The binder, an antibody Fv, covers a surface of an RNHCP domain-containing protein where strands carry both hydrophobic and charged side chains beside a proline-rich stretch.

Target sequence: MSHSGTPISRLSTFTCVRCGLTVCVTTPDAVPRTHCPNCLAGRHGRCDARTHPIAVAVQRDGDWMLIHRCTGCDRLEAGPVASDDNQLLLIRIAVKPLAQPPFPLEHLAHL

Starting design: VH: QVQLVQSGAEVKKPGASVKVSCKAFGYTSTDYRMHWVRQAPGQGLEWVGWISIDDGKTNYAQKFQGRVTMTRDTSISTAYMELSRLRSDDTAVYYCARAIGILDILPIWGQGTMVTVSS VL: DIQMTQSPSSVSASVGDRVTIACRASESIYFFLNWYQQRPGKAPQLLIYAATYLQSGVPSRFSGSGSGTDFTLTINSLQPEDFATYYCQQGQIPPFTFGGGTKLEIK

A model of the two together, with the target as the first chain:
Amino acid sequence: MSHSGTPISRLSTFTCVRCGLTVCVTTPDAVPRTHCPNCLAGRHGRCDARTHPIAVAVQRDGDWMLIHRCTGCDRLEAGPVASDDNQLLLIRIAVKPLAQPPFPLEHLAHL
Amino acid sequence: QVQLVQSGAEVKKPGASVKVSCKAFGYTSTDYRMHWVRQAPGQGLEWVGWISIDDGKTNYAQKFQGRVTMTRDTSISTAYMELSRLRSDDTAVYYCARAIGILDILPIWGQGTMVTVSS
Amino acid sequence: DIQMTQSPSSVSASVGDRVTIACRASESIYFFLNWYQQRPGKAPQLLIYAATYLQSGVPSRFSGSGSGTDFTLTINSLQPEDFATYYCQQGQIPPFTFGGGTKLEIK
């Protein structure tokens, strides 16, 4: 959150086009956001189209990656999960593969 | 366990059309994409396109745009690929392949359908 | 379109050998790279997805590595059933192009 007495919201915040949440342009870890922390939707700058969170991948080192698909060009993007991302939605996305897994379940259990 | 069974071999003349079917067994969800991939004799694999079984949306490789139509009939778990204005260089084995989930990873393939285009 | 370049186009090897096959993408595809094995007269079979993950039922002598633009399939201790053609495929953006294939032949 801004500490100044007179913040200009467009310079330090953005509003999610999918869910309407207004958030700081950086995460609590002080890195630029790639997606809304509430609905996990993003935007593909080249297409100016919405990206949807479709999967979570677990790297060999245990780090979670959020996979988005662009609604305009169908491109996949992979990026880090932010510390303030919606945990319920992250878990919902992560467990969806139990019926149709993009990655093996034994790999997830390895953690 | 999902299995894909394709229609039988076809022999066609240049200018004709062919429609290949791909029936899915052992699967009850429509939340997937069916891909089509072809292979000319002695050649590599060539992606033709996909159809989303859920909503029927399609994506075709530019080379086939305007000549290929992919459809599905969810009531009989069958996807179709129709290729029109056939040429001799369309002679190939045509495979259907089912993606798992919404990532385009293809673990399940049909047996292939040979389409021969000759005068 | 993303071009996928495989090398070599063919390789001769003996049972027990270690073989590596390279696949290069014309632009970064992160880890969205799949490997397929195709035996003569058969449909392709998925070996590796997302660059490094073995498909269920694939022997551990197969491994995949790489990210970005440069990827490798490695087969340790070749078996008679491994003599086939291998294809990479990018899965990032349509069209989902394949590499040209690598034919692995018995020496």
């Amino acid at each position: 959150m801004s500490h100044s007495g007179t913040p200009i919201s467009r310079l330090s915040t953005f509003t999610c086009v999918r869910c309407g949440l207004t958030v700081c342009v950086t995460t609590p870890d002080a890195v630029p956001r790639t997606h809304c922390p509430n609905c996990l939707a993003g935007r593909h700058g080249r297409c100016d189209a919405r990206t949807h969170p479709i999967a979570v991948a677990v790297q060999r080192d245990g780090d979670w990656m959020l996979i988005h698909r662009c609604t305009g060009c169908d491109r996949l993007e992979a990026g880090p999960v932010a510390s303030d991302d919606n945990q319920l939605l992250l878990i919902r996305i992560a467990v969806k593969p139990l019926a149709q897994p993009p990655f093996p379940l034994e790999h997830l259990a390895h953690l | 366990q999902v299995q894909l069974v394709q229609s039988g071999a076809e022999v066609k003349k240049p200018g004709a059309s062919v429609k290949v079917s791909c029936k899915a067994f052992g699967y009850t969800s429509t939340d997937y994409r069916m891909h089509w991939v072809r292979q000319a004799p002695g050649q590599g694999l060539e992606w033709v396109g996909w159809i989303s079984i859920d909503d029927g949306k399609t994506n075709y490789a530019q080379k086939f745009q305007g000549r290929v139509t992919m459809t599905r009939d969810t009531s009989i778990s069958t996807a179709y690929m129709e290729l029109s204005r056939l040429r001799s260089d369309d002679t190939a084995v045509y495979y259907c392949a089912r993606a798992i989930g919404i990532l385009d990873i293809l673990p399940i393939w049909g047996q292939g359908t040979m389409v021969t285009v000759s005068s | 379109d993303i071009q996928m370049t495989q090398s070599p186009s063919s390789v001769s090897a003996s049972v027990g050998d270690r073989v590596t096959i390279a696949c290069r993408a014309s632009e970064s595809i992160y880890f969205f790279l799949n490997w397929y094995q195709q035996r003569p007269g058969k449909a392709p079979q998925l070996l590796i997805y997302a660059a490094t993950y073995l498909q269920s039922g694939v022997p551990s002598r197969f491994s995949g590595s790489g990210s970005g633009t440069d990827f490798t399939l490695t087969i340790n201790s070749l078996q008679p059933e491994d003599f086939a053609t291998y294809y990479c495929q990018q899965g990032q953006i349509p069209p989902f192009t394949f590499g040209g294939g690598t034919k692995l032949e018995i020496k």

All structures and binding effects here are a computer model's presumably sensible guesses, and none is measured. Binder residues are marked VH or VL, unmarked residues belong to the target, and numbering is sequential along each chain. Each mutant is built on and compared with the working design, the best so far.

VH Arg33 forms a salt bridge with Asp74 but lies near the like-charged Arg69. What does VH R33Q do?

Prediction: Computed binding goes down, and no reliable complex emerges. The salt bridge probably outweighs the repulsion. The starting design stays.

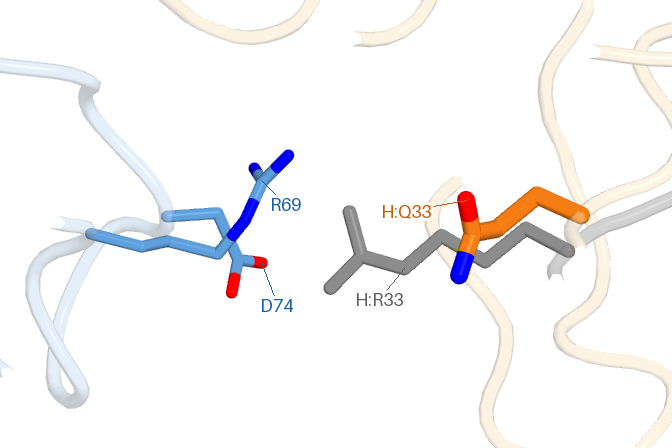
VH R33Q beside Arg69 and Asp74, with the old side chain gray, the new one orange and target residues blue. Throughout, dashed lines are the polar contacts of just the one model drawn; the discussion ignores those that don't recur across predictions.

VH Leu103 rests against Leu76, Pro102 and Phe103, and VL Phe31 against Ala57, Ile67 and Ala78. How does VH L103I + VL F31V fare?

Prediction: It ranks far lower and cannot be placed with confidence. Branching near the backbone or losing the ring may spoil the hydrophobic fit.

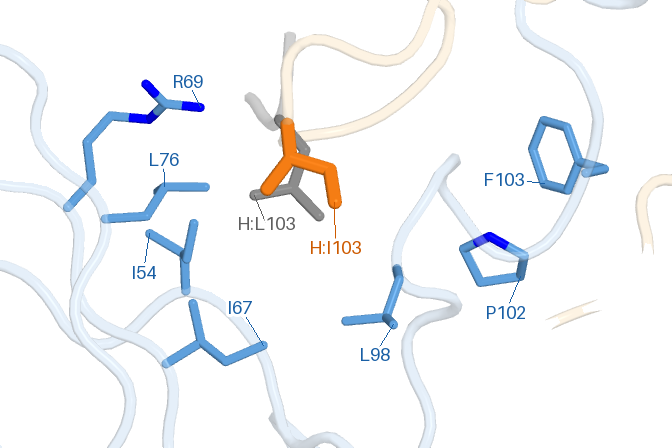
VH L103I among target residues including Leu76, Pro102 and Phe103.

In CDR-L1, VL Tyr30 hydrogen-bonds to Glu77, while VL Phe32 covers Ile67, Leu76 and Ala78. What follows from VL Y30F + F32A?

Prediction: The modelled interaction gets much weaker, and its geometry is uncertain. Removing a whole ring plausibly costs more than removing a hydroxyl, though the pair cannot show this.

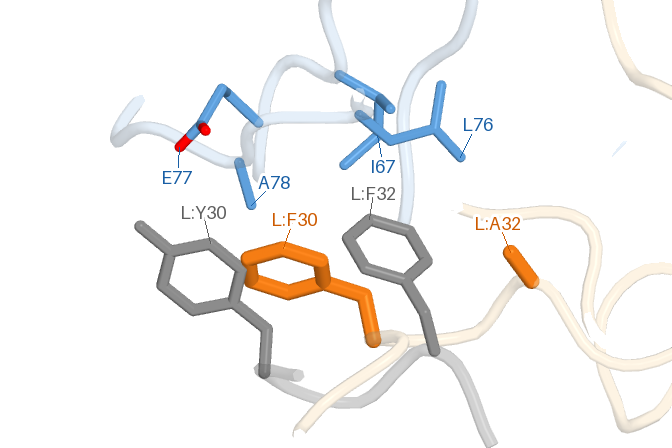
VL Y30F + F32A with Ile67, Leu76, Glu77 and Ala78.

VH Ile102, in CDR-H3, touches Ile54 and makes a backbone hydrogen bond to Arg69, and VL Tyr30 lies against Glu77. Where does VH I102E + VL Y30D rank?

Prediction: Higher, and it becomes the working design. VH Glu102 keeps both contacts and adds a hydrogen bond to His52, while VL Asp30 only grazes Ala78. Elsewhere, VH Leu103 trades Leu76 for Ile54, VH Trp50 meets Asp74, and VL Glu27 loses its salt bridge to Arg75. An acid near His52 and Arg69 may explain the gain, but neither change is isolated.

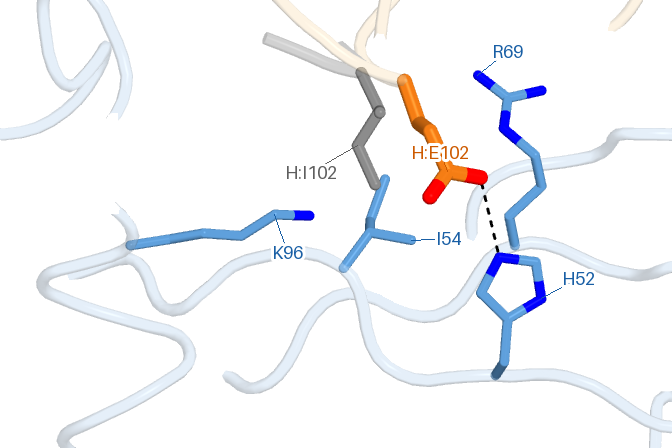
VH I102E with His52, Ile54, Arg69 and Lys96.

VL Tyr53 hydrogen-bonds to the Val58 backbone and touches Phe103 and Pro104. VL Gln92 hydrogen-bonds to Arg75 and the Leu76 backbone. What happens with VL Y53M + Q92W?

Prediction: Computed binding falls sharply, with no dependable pose. Tryptophan may disrupt the close polar fit of glutamine along the strand, although either change could be responsible.

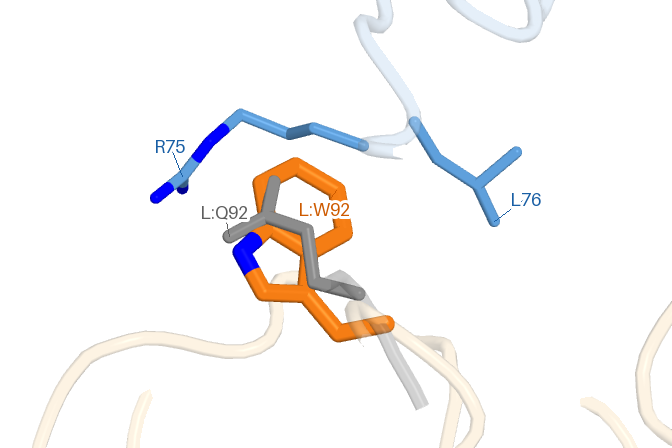
VL Q92W beside Arg75 and Leu76.

VL Asp30 grazes Ala78, and VL Tyr53 contacts Val58, Phe103 and Pro104. How does VL D30S + Y53V compare?

Prediction: It ranks about level and is not kept. Serine also grazes Ala78, while valine makes no lasting contact. The tyrosine thus seems dispensable, which casts suspicion on VL Q92W in the previous mutant.

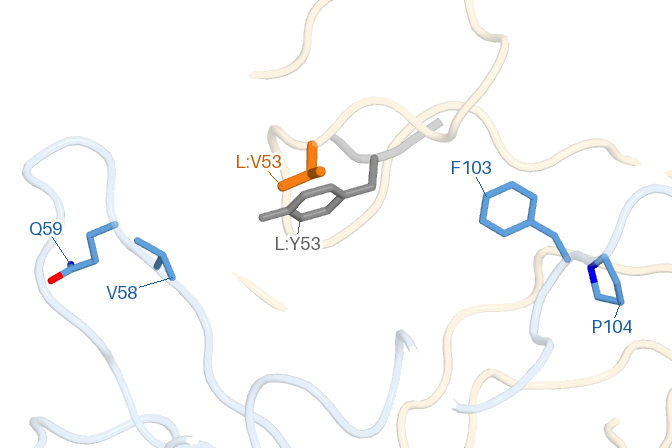
VL Y53V with Val58, Gln59, Phe103 and Pro104.

VL Phe32 sits on Ile67, Leu76 and Ala78, and VL Ala50 touches Phe103. What is the effect of VL F32Y + A50I?

Prediction: The mutant ranks far lower, and its placement is unreliable. A hydroxyl may be unwelcome on this hydrophobic patch, or isoleucine may fit poorly.

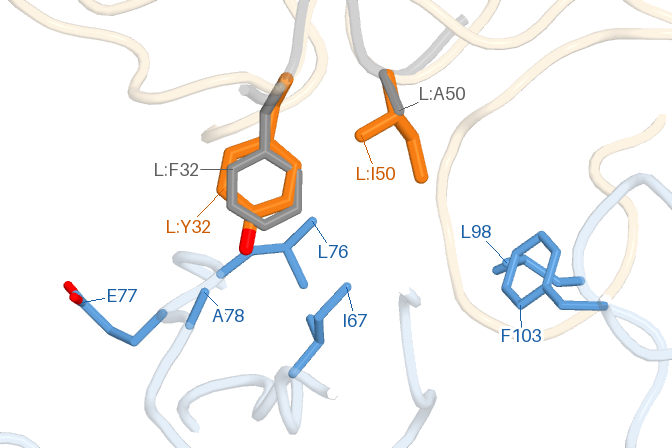
VL F32Y + A50I with Ile67, Leu76, Ala78 and Phe103.

VH Asp31 forms a salt bridge with Lys96, and VL Phe32 covers the patch around Ile67. What comes of VH D31E + VL F32G?

Prediction: A much weaker modelled interaction, without a trustworthy structure. Glutamate preserves the charge, so the likelier cause is glycine, which removes the ring and loosens the loop.

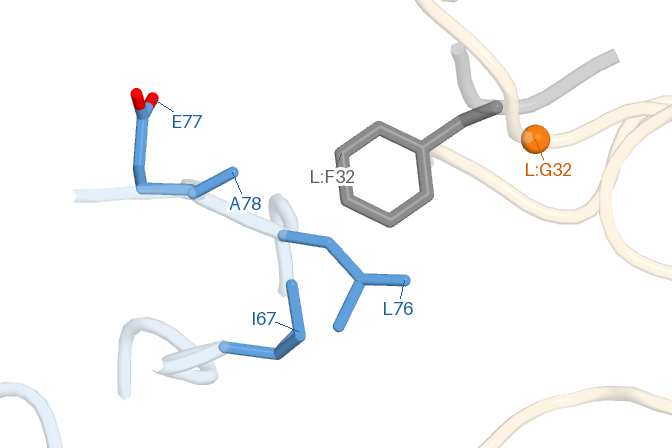
VL F32G with Ile67, Leu76, Glu77 and Ala78.

VL Thr52, in CDR-L2, leans on Arg60. What does VL T52D do?

Prediction: Computed binding holds steady, and the working design stays. Aspartate gains a salt bridge and a backbone hydrogen bond to Arg60. The cost of taking water away from both charges may cancel the benefit.

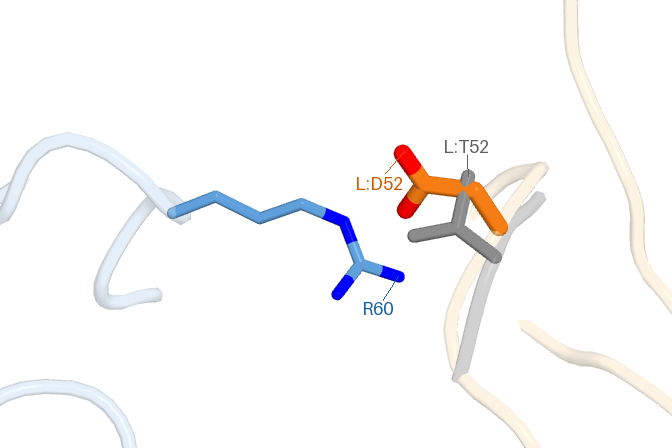
VL T52D beside Arg60.

VL Asp30 only just reaches Ala78. How does the longer acid of VL D30E fare?

Prediction: About the same, so it is set aside. Glutamate hydrogen-bonds to the Ala78 backbone, and VL Phe32 picks up Glu77. The new bond may merely replace one with water.

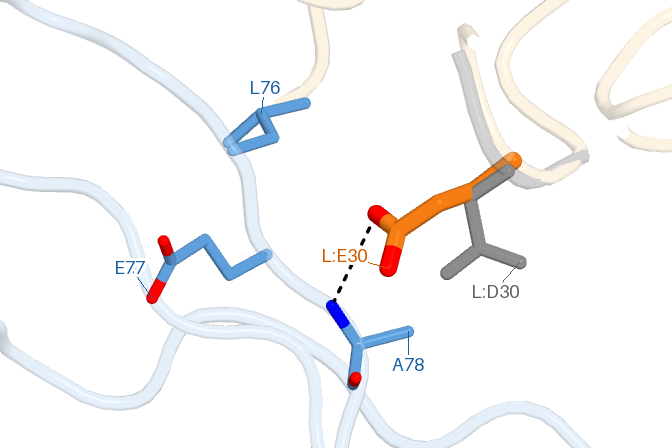
VL D30E with Leu76, Glu77 and Ala78.

VH Lys57, in CDR-H2, pairs with Asp74, while VL Asp30 skims Ala78. Where does VH K57G + VL D30S rank?

Prediction: Roughly level with the working design, which remains in place. Glycine has no stable contact, and serine still skims Ala78. The lysine may be redundant because VH Arg33 also serves Asp74.

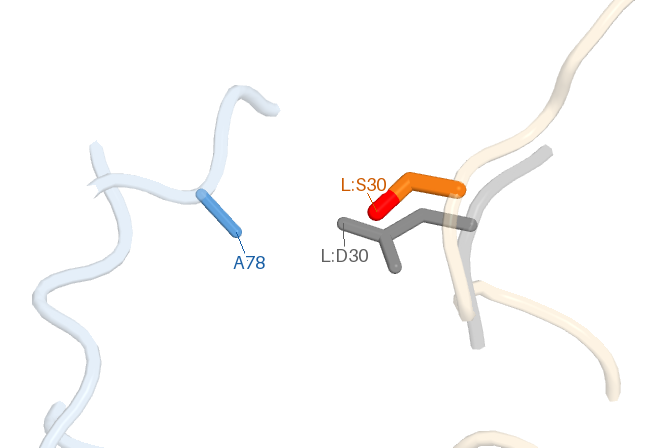
VL D30S beside Ala78.

VH Asp104 forms a salt bridge with Arg69, and VL Ile93 lies along Arg75. What follows from VH D104P + VL I93S?

Prediction: The modelled interaction gets stronger, and both changes carry forward. VH Pro104 settles on Leu76, and VL Ser93 still touches Arg75. VH Glu102 exchanges its backbone bond to Arg69 for a salt bridge, and VH Trp50 hydrogen-bonds to Asp74. One acid may suffice for Arg69, leaving proline to add hydrophobic contact, though the credit cannot be divided between the changes.

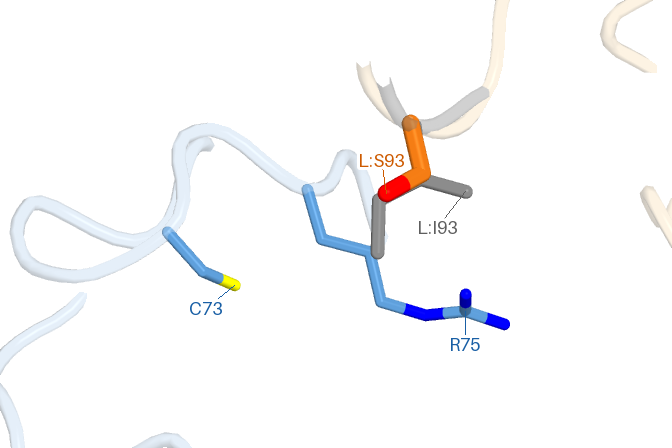
VL I93S with Cys73 and Arg75.

VL Ala50, in CDR-L2, contacts Phe103. What happens with VL A50W?

Prediction: Computed binding goes up, making this the working design. Tryptophan spreads over Ala55, Ala57 and Ile67, and the binder shifts. VH Tyr27 gains Pro101 and VL Phe31 gains Ala57, while VH Ile100 and VL Tyr49 leave Pro102. The small target alanines probably leave room for a broad, flat ring, so size alone is unlikely to explain the earlier result with VL F32Y + A50I.

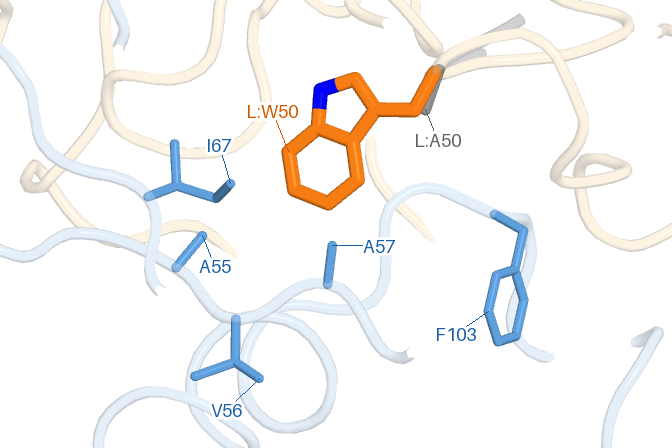
VL A50W with Ala55, Val56, Ala57, Ile67 and Phe103.

VH Leu103 now rests on Ile54 and Ala55, and VL Ser93 on Arg75. How does VH L103F + VL S93E compare?

Prediction: It ranks far lower. Phenylalanine keeps the same partners, and glutamate adds salt bridges to Arg46 and Arg75, but VL Trp50 loses Ala55. Crowding by the new ring is possible, though the contacts do not readily explain so large a drop.

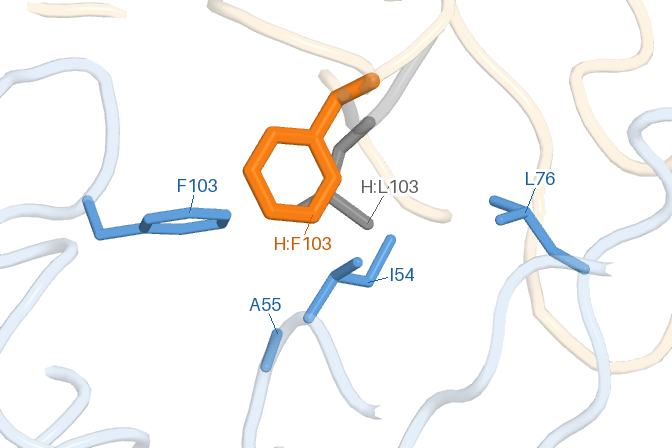
VH L103F with Ile54, Ala55, Leu76 and Phe103.

In the working design, VL Glu27 again pairs with Arg75. What is the effect of VL E27D?

Prediction: The modelled interaction is essentially unchanged, and glutamate stays. The shorter acid loses steady contact with the target, suggesting that this salt bridge contributes little.

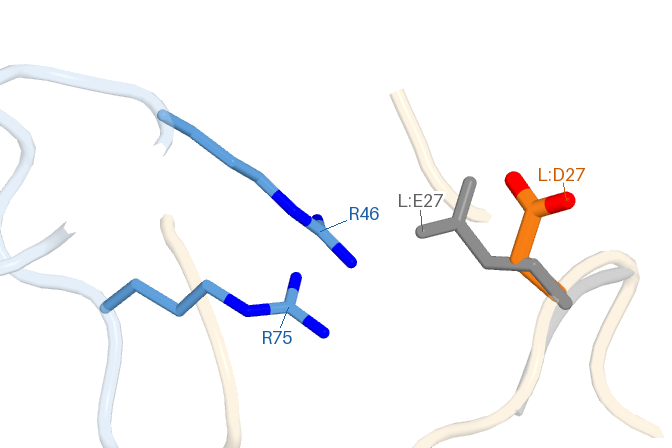
VL E27D with Arg46 and Arg75.

VH Asn59 brushes Asp74, and VL Phe31 covers Ala57, Ile67 and Ala78. What comes of VH N59T + VL F31N?

Prediction: Computed binding goes down. The binder shifts, and VL Asn31 merely grazes Gln59. VH Thr59 hydrogen-bonds to Asp74, but VH Arg33 and VH Trp50 lose their bonds to it. Both the missing ring and the rearrangement around Asp74 may contribute.

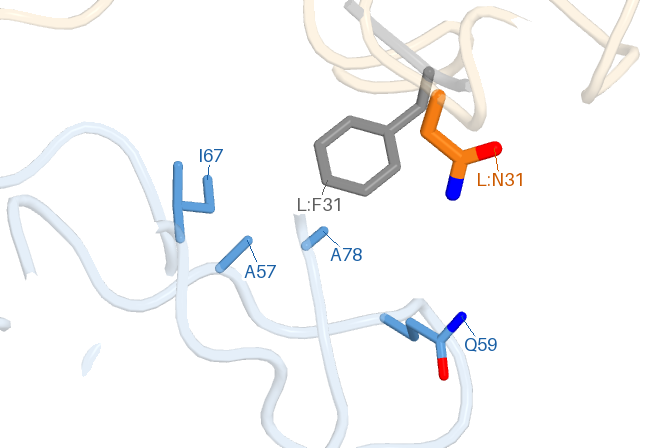
VL F31N with Ala57, Gln59, Ile67 and Ala78.

VL Phe32 touches Ile67, Leu76, Glu77 and Ala78. What does VL F32Y do alone?

Prediction: The modelled interaction gets much weaker. Tyrosine keeps Ile67 and Leu76 and hydrogen-bonds to the Ala78 backbone, yet VL Phe31 loses Ala57, VL Trp50 loses Ala55 and VH Tyr27 loses Pro101. Making room for the hydroxyl seems to disturb the wider fit.

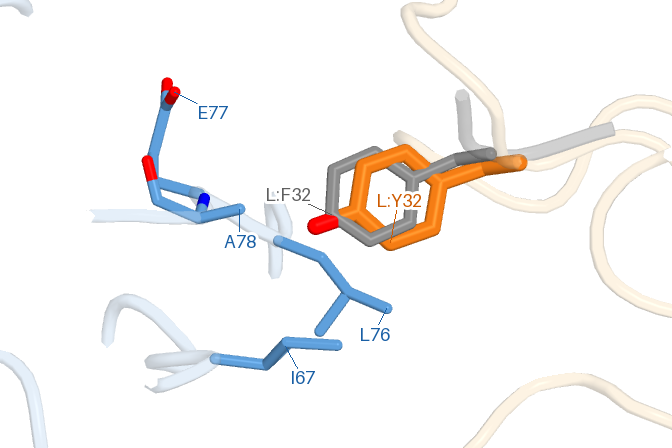
VL F32Y with Ile67, Leu76, Glu77 and Ala78.

VH Pro107 lies against Pro102, and VL Pro94 against Asp74. Where does VH P107F + VL P94N rank?

Prediction: About level, and it is not adopted. Phenylalanine retains Pro102, and asparagine hydrogen-bonds to Asp74. Gains at His107 and Pro104 may be offset as VH Trp50 loses its bond to Asp74 and CDR-H3 loses contacts with Ile54 and Leu76.

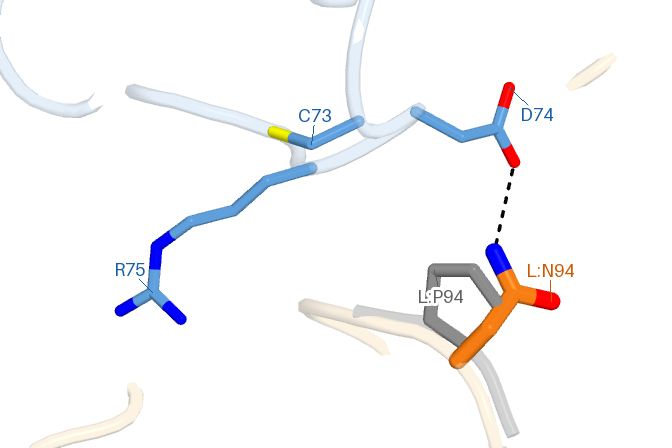
VL P94N with Cys73, Asp74 and Arg75.

The best design overall carries VH I102E + D104P and VL Y30D + A50W + I93S. It ranks far higher than the start, and its interface is predicted with confidence.

Final design: VH: QVQLVQSGAEVKKPGASVKVSCKAFGYTSTDYRMHWVRQAPGQGLEWVGWISIDDGKTNYAQKFQGRVTMTRDTSISTAYMELSRLRSDDTAVYYCARAIGELPILPIWGQGTMVTVSS VL: DIQMTQSPSSVSASVGDRVTIACRASESIDFFLNWYQQRPGKAPQLLIYWATYLQSGVPSRFSGSGSGTDFTLTINSLQPEDFATYYCQQGQSPPFTFGGGTKLEIK

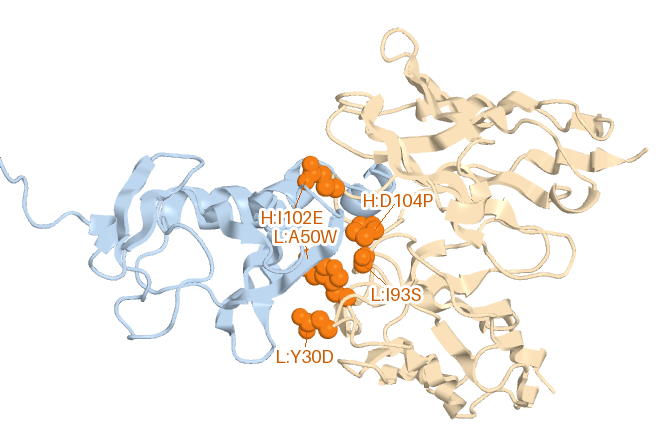
The whole final complex, with the target pale blue, the binder pale orange and side chains that differ from the start as orange spheres.

Against this target, the predictions favor aromatic cover for the hydrophobic strand surface of Ala55, Ala57, Ile67, Leu76 and Ala78, supplied by VL Phe31, VL Phe32 and VL Trp50. Single changes support the last two. Paired changes suggest, less firmly, keeping VH Leu103 by Ile54, VH Pro104 on Leu76 and the amide of VL Gln92 along Arg75 and Leu76. The favored charges are a base at VH 33 for Asp74 and, also from paired changes, an acid at VH 102 near Arg69.

VL positions 27, 30, 52 and 94 and VH positions 57 and 107 appear tolerant, and an extra salt bridge or hydrogen bond does not by itself raise computed binding. The predictions argue against removing the ring at VL 31, reshaping VH Leu103 or enlarging VL Gln92, and most consistently against shrinking VL Phe32 or giving it a hydroxyl.